Mutating a nanobody against a recombinase catalytic domain

The target, a resolvase/invertase-type recombinase catalytic domain from Gammaproteobacteria: MKYKGYVSSREFGGMSIPVPAQNSCIREYVSQKNGTFILPNLESSFDNCFHQLFEALNVLHEGDMIVMYSLTMLPDGIKLETFIDKCKQKKIGLAFVLENISISKNFSKILDELESYKLSKLELNLDEWKLLVEQYY

The starting nanobody: DVQLQESGGGLVQAGGSLRLSCAASGSILDLDLVGWWRQAPGKEREFVARIITDTNIKLADSVKGRFTISIDSAENTLALQMNRLKPEDTAVYYCFAFKYDDYWGQGTQVTVSS

A model of the two together, with the target as the first chain:
Amino acid sequence: MKYKGYVSSREFGGMSIPVPAQNSCIREYVSQKNGTFILPNLESSFDNCFHQLFEALNVLHEGDMIVMYSLTMLPDGIKLETFIDKCKQKKIGLAFVLENISISKNFSKILDELESYKLSKLELNLDEWKLLVEQYY
Amino acid sequence: DVQLQESGGGLVQAGGSLRLSCAASGSILDLDLVGWWRQAPGKEREFVARIITDTNIKLADSVKGRFTISIDSAENTLALQMNRLKPEDTAVYYCFAFKYDDYWGQGTQVTVSS
């Protein structure tokens, strides 16, 4: 299973995590999963720019994963809707190291739930979210 | 880089119809999202309708049942069919596309007289 890393120098979720630390975290996560790690290209520092996130979808295939430090790194609004739709169409999974969430099966419903949480800006309850995701595994 | 050009705007009486077209410099089917936004005088630009990867359609609640968005692959155009127009639909209508970057057209004026 291939994991394409995604890293960004911008703040996300109120956090400012250095790119080398993000890379170390996601690389270690993939190693622990016995996956193949594909080096990220650094995302643009411009606000609301997700070039490298969307490029990751173009270089991956069905069953592959995008791995990033936190789900708060995902876009908002129409870019989130577009990204989730493309993940569903290409059957590409998502992994978030900080939240310890991996979406590799039952993509459509789980990704719809992720999109709903993200768009509603509801406070994420990780325990409830993990129980919900486990129902699909 | 994608260039977008709107056409089909104009003056129409309330209850009438207009069809907007948006021509793109590259293939519309290669874009991730295409759509229409509008801006009335003194208001912020607002969402009207969009298509993601030519199959996932969404319309704003205020236009559902009156407007239809479609892609004409033969003409390589994005269309917005606007029926039962109301004075509150008066705005500049912008074609929008997304693939890696945002692309906006110059806008076309739609004026609905009462």

The site is mostly helical. It offers the target's hydrophobic Phe54 and Ile78, acidic Glu55, Glu81 and Asp85, basic Lys79 and Lys86, and polar His51, Asn58, Thr82 and Gln89. Numbering is sequential along each chain, not an antibody scheme.

Nothing here is measured: every structure and binding effect comes from a model. Each mutant changes the baseline, the best nanobody so far.

1. The binder's Phe98, in CDR3, rests against target Phe54, Lys79 and Thr82. Is Phe98→Ala likely to strengthen binding? Prediction: No, it probably weakens it greatly. The model finds no reliable placement for this mutant, presumably because a methyl group cannot fill the ring's space.

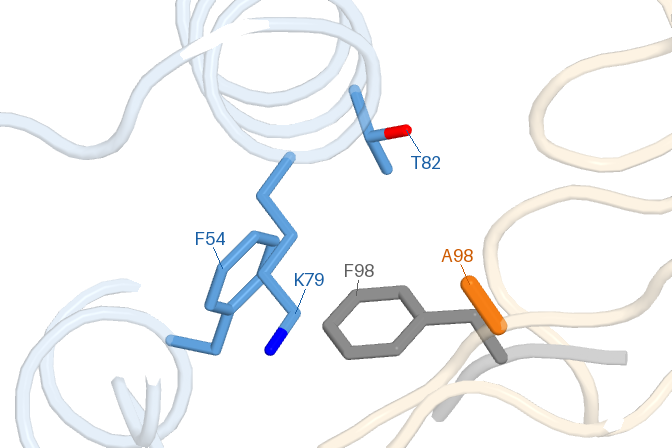
Phe98→Ala beside target Phe54, Lys79 and Thr82, with old side chains gray, new ones orange and target residues blue. In every panel, a dashed line is a polar contact in that particular model; the text counts only contacts that most of the models share.

2. In CDR2, Ile52 lies against target Glu81, Thr82 and Asp85. How would a binder carrying Ile52→Leu fare? Prediction: Likely on par with the baseline. The similarly sized leucine keeps those contacts, though neighboring Thr53 loses its hold on target Asp85 and Gln89. Isoleucine stays.

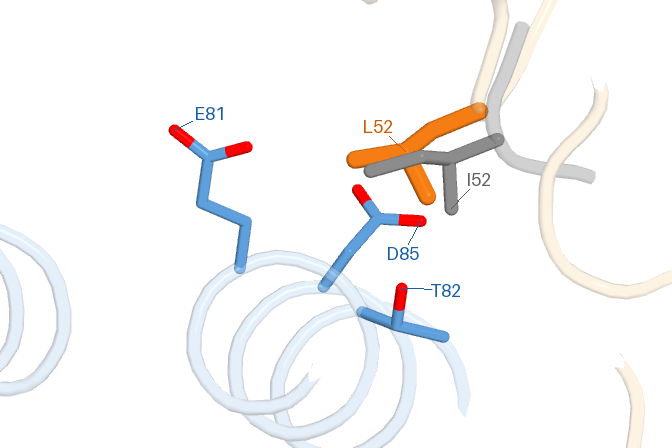
Ile52→Leu with target Glu81, Thr82 and Asp85.

3. CDR1's Leu33 only grazes target Ile78 and Thr82. Does Leu33→Ala leave less affinity than the baseline has? Prediction: No, it holds more. Ala33 and the binder's Arg50 both settle against target Ile78, suggesting that a smaller side chain allows a closer fit. This becomes the baseline.

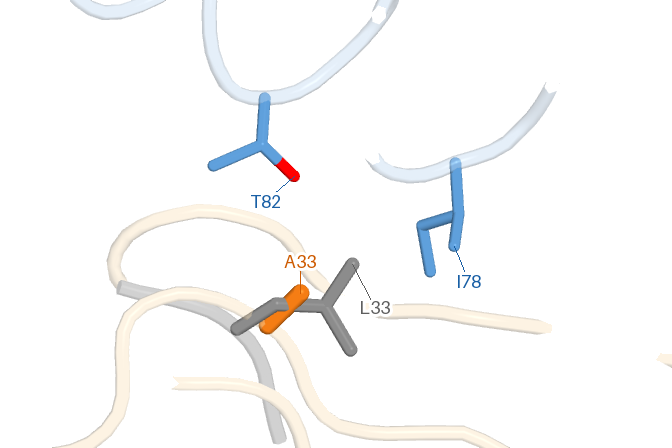
Leu33→Ala near target Ile78 and Thr82.

4. In CDR3, Phe96 touches target Ile78, and Asp101 hydrogen-bonds to target His51. Are Phe96→Tyr and Asp101→Tyr likely to strengthen binding? Prediction: No, they are probably neutral. Tyr96 still meets Ile78, and Tyr101 leans on target Cys49 and His51, perhaps offsetting the hydrogen bonds to His51 lost from position 101 and the binder's Tyr100 backbone. Neither is kept.

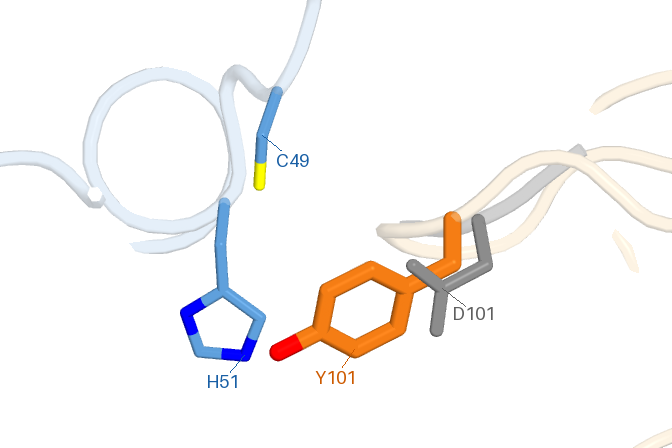
Asp101→Tyr with target Cys49 and His51.

5. Asn56, in CDR2, hydrogen-bonds to target Asp85. How would the binder fare with Asn56→Tyr? Prediction: Likely far worse than the baseline. No convincing complex emerges. The long ring probably cannot reproduce the small amide's bond and may crowd the helix.

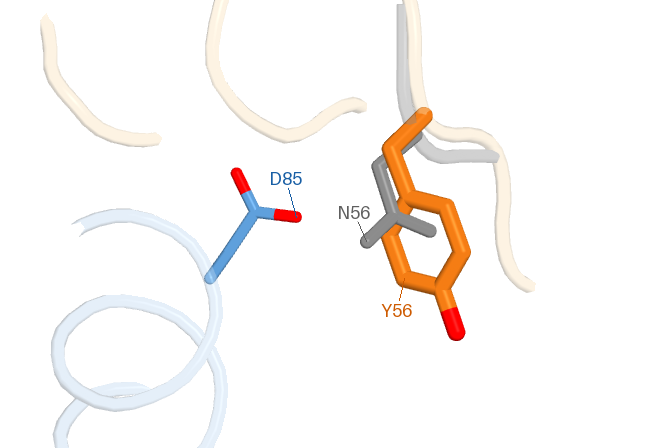
Asn56→Tyr near target Asp85, overlaid on the baseline pose.

6. Ala33 and CDR2's Arg50 both contact target Ile78, and Arg50 forms a salt bridge with target Glu81. Does the mutant with Ala33→Thr and Arg50→Lys retain less affinity? Prediction: Yes, far less. Its position on the target becomes uncertain. Lysine keeps the charge but has less reach, while threonine adds a branch in close quarters; either could be responsible.

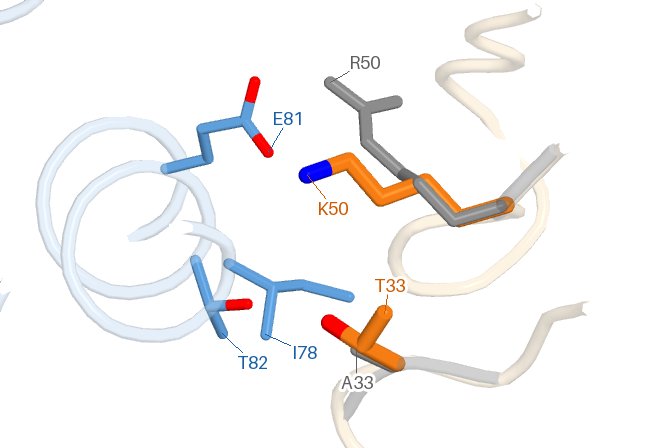
Arg50→Lys and Ala33→Thr near target Ile78, Glu81 and Thr82, overlaid on the baseline pose.

7. Is Arg50→Pro, replacing that same partner of target Ile78 and Glu81, likely to strengthen binding? Prediction: No, it probably weakens it severely. The model cannot place it with confidence. Proline cannot form the salt bridge and may also distort the nanobody's strand.

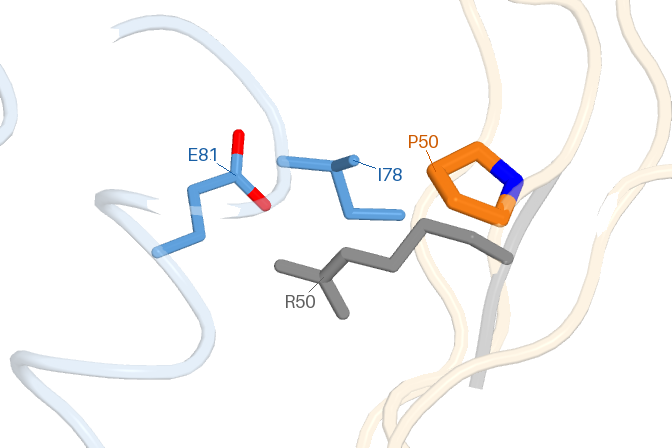
Arg50→Pro beside target Ile78 and Glu81.

8. Phe96 meets target Ile78, while CDR3's Tyr100 lies against target His51, Phe54 and Glu55 and hydrogen-bonds to Glu55 and Asn58. How would a binder with Phe96→Tyr and Tyr100→Phe compare? Prediction: Likely level with the baseline. Both rings keep their packing, and position 100 keeps its backbone bond to His51. The bonds to Glu55 and Asn58 vanish, so the hydroxyl looks dispensable, at least in this pairing. The baseline stands.

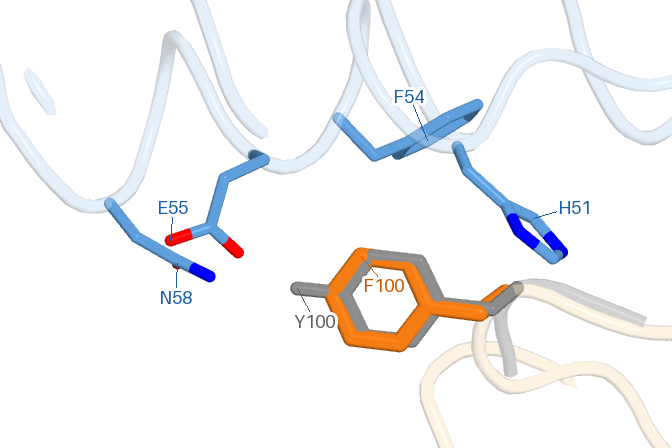
Tyr100→Phe with target His51, Phe54, Glu55 and Asn58.

9. CDR1's Asp32 makes a salt bridge with target Lys86, and Phe98 sits against target Phe54, Lys79 and Thr82. Do Asp32→Glu and Phe98→Ile leave less affinity? Prediction: Yes, much less. No dependable pose results. Glutamate preserves the charge, so losing the flat ring is the likelier cause, echoing mutant 1, though the two mutations are not separated.

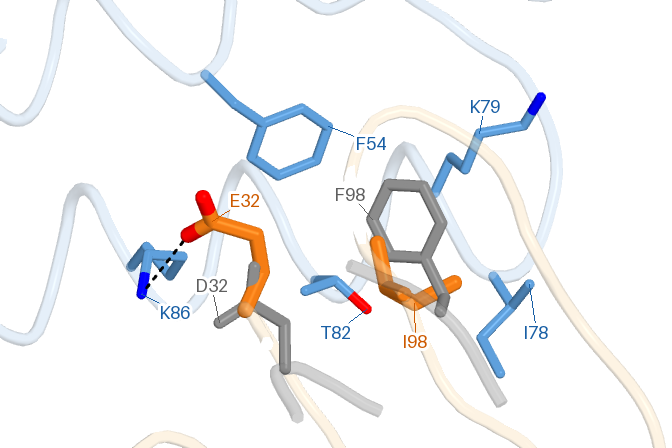
Phe98→Ile and Asp32→Glu among target Phe54, Ile78, Lys79, Thr82 and Lys86.

10. Ala33 touches target Ile78, and CDR2's Thr53 hydrogen-bonds to target Asp85 and Gln89. Are Ala33→Asp and Thr53→Ala likely to strengthen binding? Prediction: No, they probably weaken it sharply. The model settles on no clear arrangement. A charge beside hydrophobic Ile78 is plausibly costly, and shortening Thr53 may add to the loss.

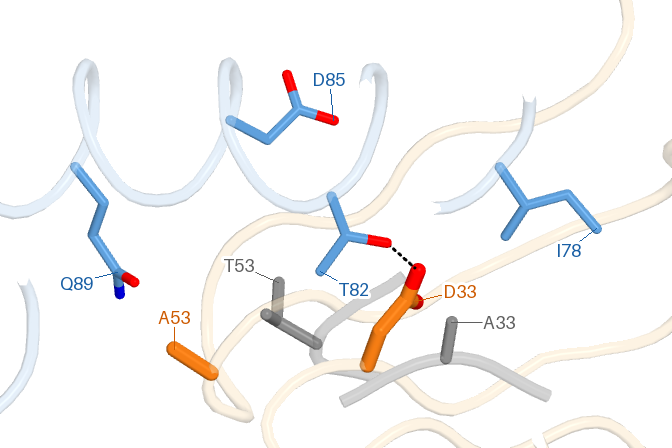
Ala33→Asp and Thr53→Ala near target Ile78, Thr82, Asp85 and Gln89.

11. Asp32 pairs with target Lys86, and Asp101 with target His51. How would the binder do with Asp32→Thr and Asp101→Phe? Prediction: Likely far worse than the baseline. Its placement is unreliable. Mutant 4 tolerated a ring at 101, which hints that threonine gives up the salt bridge without offering enough in return.

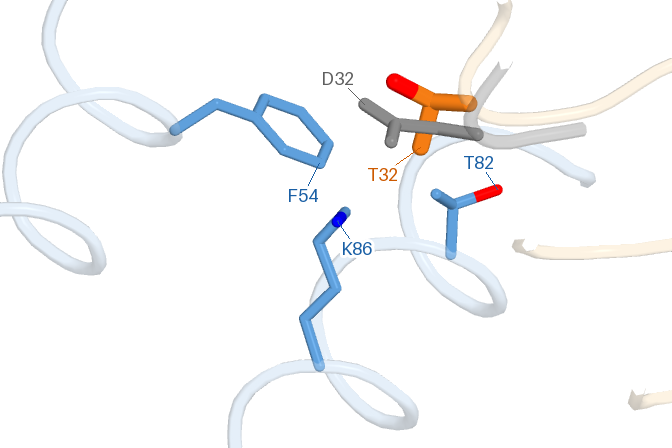
Asp32→Thr near target Phe54, Thr82 and Lys86.

12. CDR3's Asp102 forms a salt bridge with target Lys79. Does the Asp102→Thr mutant retain less affinity? Prediction: Yes, it retains less. Thr102 merely brushes target Ile78 and Lys79. The binder's Ile52 gains contact with Ile78, but framework Trp37 loses it, and Tyr100's backbone bond to target His51 disappears. The charge pair probably helps position CDR3.

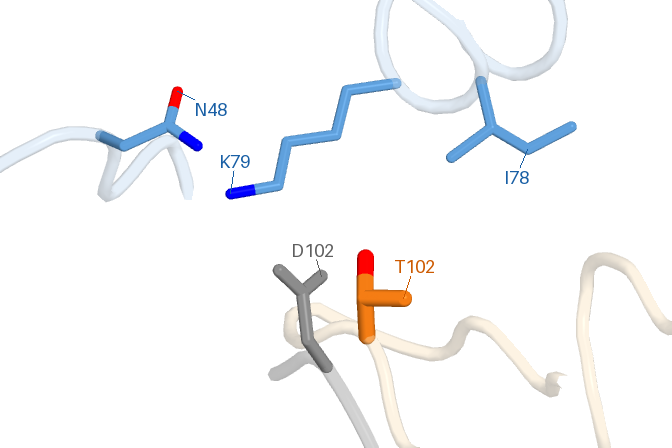
Asp102→Thr with target Asn48, Ile78 and Lys79.

13. Asp32 has its salt bridge with target Lys86, while CDR2's Asp54 makes no consistent contact. Are Asp32→Trp and Asp54→Asn likely to strengthen binding? Prediction: Yes, likely. Trp32 reaches target Phe54 while still lying along Lys86, and Asn54 stays out of contact. The broad ring plausibly more than repays the lost salt bridge, although removing Asp54's charge could contribute. Both enter the baseline.

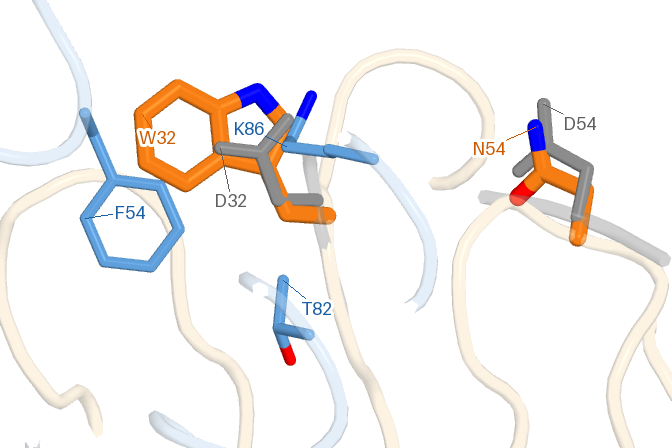
Asp32→Trp and Asp54→Asn, with target Phe54, Thr82 and Lys86.

14. Thr53 hydrogen-bonds to target Asp85 and Gln89, and Phe96 contacts target Ile78. How would a binder carrying Thr53→Leu and Phe96→Tyr fare? Prediction: Likely better than the baseline. Leu53 trades the hydrogen bonds for packing against target Asp85 and Lys86, while Tyr96 stays on Ile78. Tyr96 appeared in two neutral mutants, so leucine is the likelier contributor, though it is never tested alone. Both carry forward.

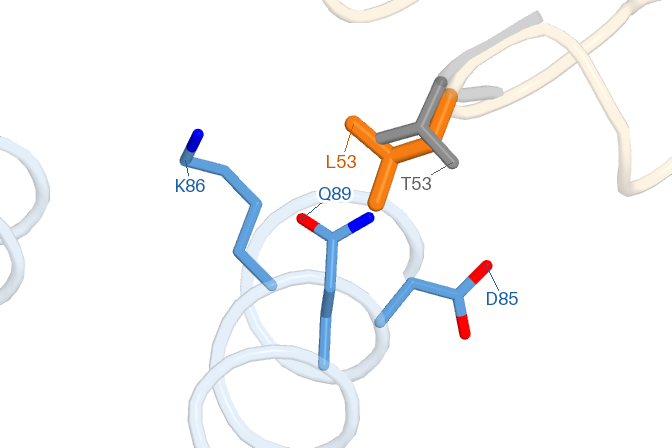
Thr53→Leu with target Asp85, Lys86 and Gln89.

15. Arg50 engages target Ile78 and Glu81, and Asp101 bonds to target His51. Do Arg50→Met and Asp101→Asn leave less affinity? Prediction: Yes, far less. The model offers no trustworthy complex. Asparagine can still hydrogen-bond, whereas methionine cannot pair with Glu81, so suspicion falls mainly on position 50.

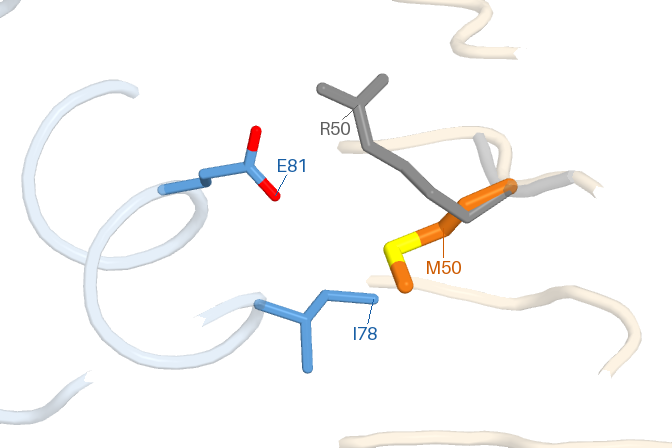
Arg50→Met near target Ile78 and Glu81, overlaid on the baseline pose.

16. Arg50 meets target Ile78 and Glu81, and Phe98 meets target Phe54, Lys79 and Thr82. Are Arg50→His and Phe98→Leu likely to strengthen binding? Prediction: No, they probably weaken it. His50 keeps Ile78 but makes a hydrogen bond to Glu81 in place of the salt bridge. Leu98 misses Phe54, and Tyr100's backbone bond to target His51 is lost. Each seems only a partial substitute.

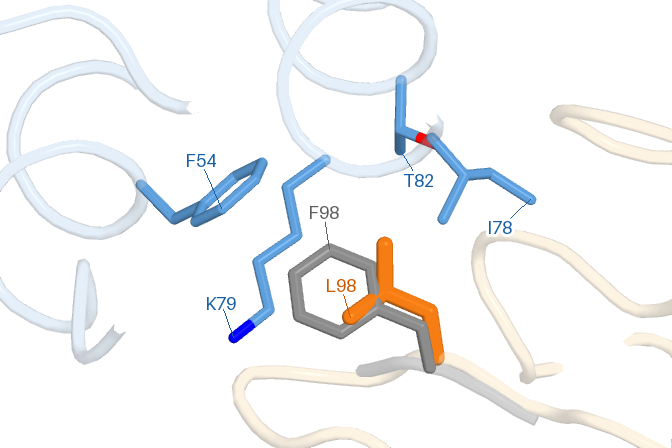
Phe98→Leu among target Phe54, Ile78, Lys79 and Thr82.

17. Trp32 now covers target Phe54, Thr82 and Lys86, and Leu53 rests on target Asp85 and Lys86. How would the binder fare with Trp32→Ser and Leu53→Asn? Prediction: Likely far worse than the baseline. Ser32 only skims Thr82, while Asn53 hydrogen-bonds to Asp85 and the Thr82 backbone. The binder's Asn56 gains packing against Asp85, but Phe98 slips off Thr82 and Tyr100 packs less against target Glu55. The polar bonds apparently cannot replace the lost nonpolar surface.

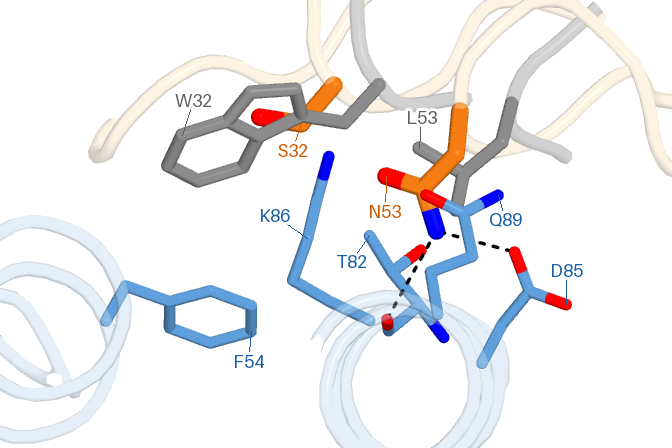
Leu53→Asn and Trp32→Ser with target Phe54, Thr82, Asp85, Lys86 and Gln89.

18. Ile52 contacts target Ile78, Glu81, Thr82 and Asp85, and Asp102 pairs with target Lys79. Does the mutant with Ile52→Leu and Asp102→Trp retain less affinity? Prediction: Yes, much less. No well-defined complex appears. Leu52 alone was neutral in the starting design, so swapping the salt bridge for a bulky ring is the likelier cause.

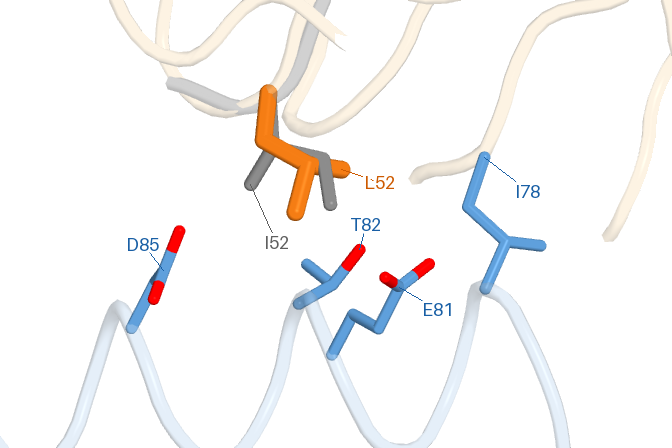
Ile52→Leu near target Ile78, Glu81, Thr82 and Asp85, overlaid on the baseline pose.

The best design overall is mutant 14, which carries Asp32→Trp, Leu33→Ala, Thr53→Leu, Asp54→Asn and Phe96→Tyr. Its interface is modelled with confidence, and it is predicted to bind far better than the start.

Its sequence: DVQLQESGGGLVQAGGSLRLSCAASGSILDLWAVGWWRQAPGKEREFVARIILNTNIKLADSVKGRFTISIDSAENTLALQMNRLKPEDTAVYYCYAFKYDDYWGQGTQVTVSS

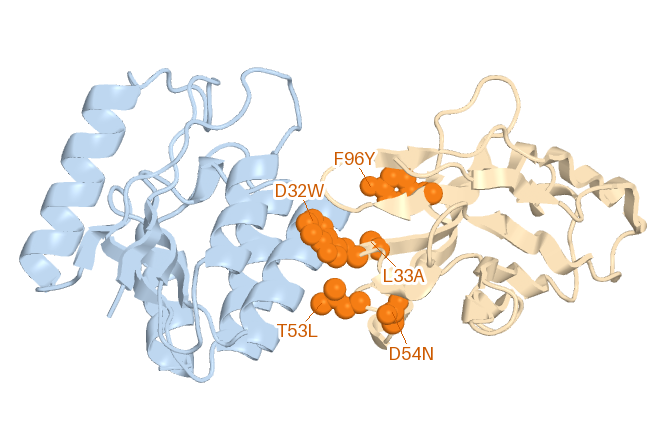
The final complex, with the target pale blue, the binder pale orange and the mutated side chains as orange spheres.

What does this target want? The predictions favor broad rings around its Phe54, supplied by the binder's Trp32, Phe98 and Tyr100, where the ring seems to matter more than the hydroxyl. Around target Ile78 they favor a small Ala33, with Trp37 and an aromatic residue at 96. Along the helix bearing target Asp85, they favor aliphatic side chains at binder positions 52 and 53, and the compact hydrogen bond donor Asn56.

They also favor keeping the salt bridges from binder Arg50 to target Glu81 and from binder Asp102 to target Lys79, since every mutant altering either is predicted to be worse. Position 101 looks more flexible. The changes to avoid are removing the ring at 98, adding bulk at 56 and, judging from paired mutations, enlarging or charging Ala33 or putting small, uncharged polar residues at 32.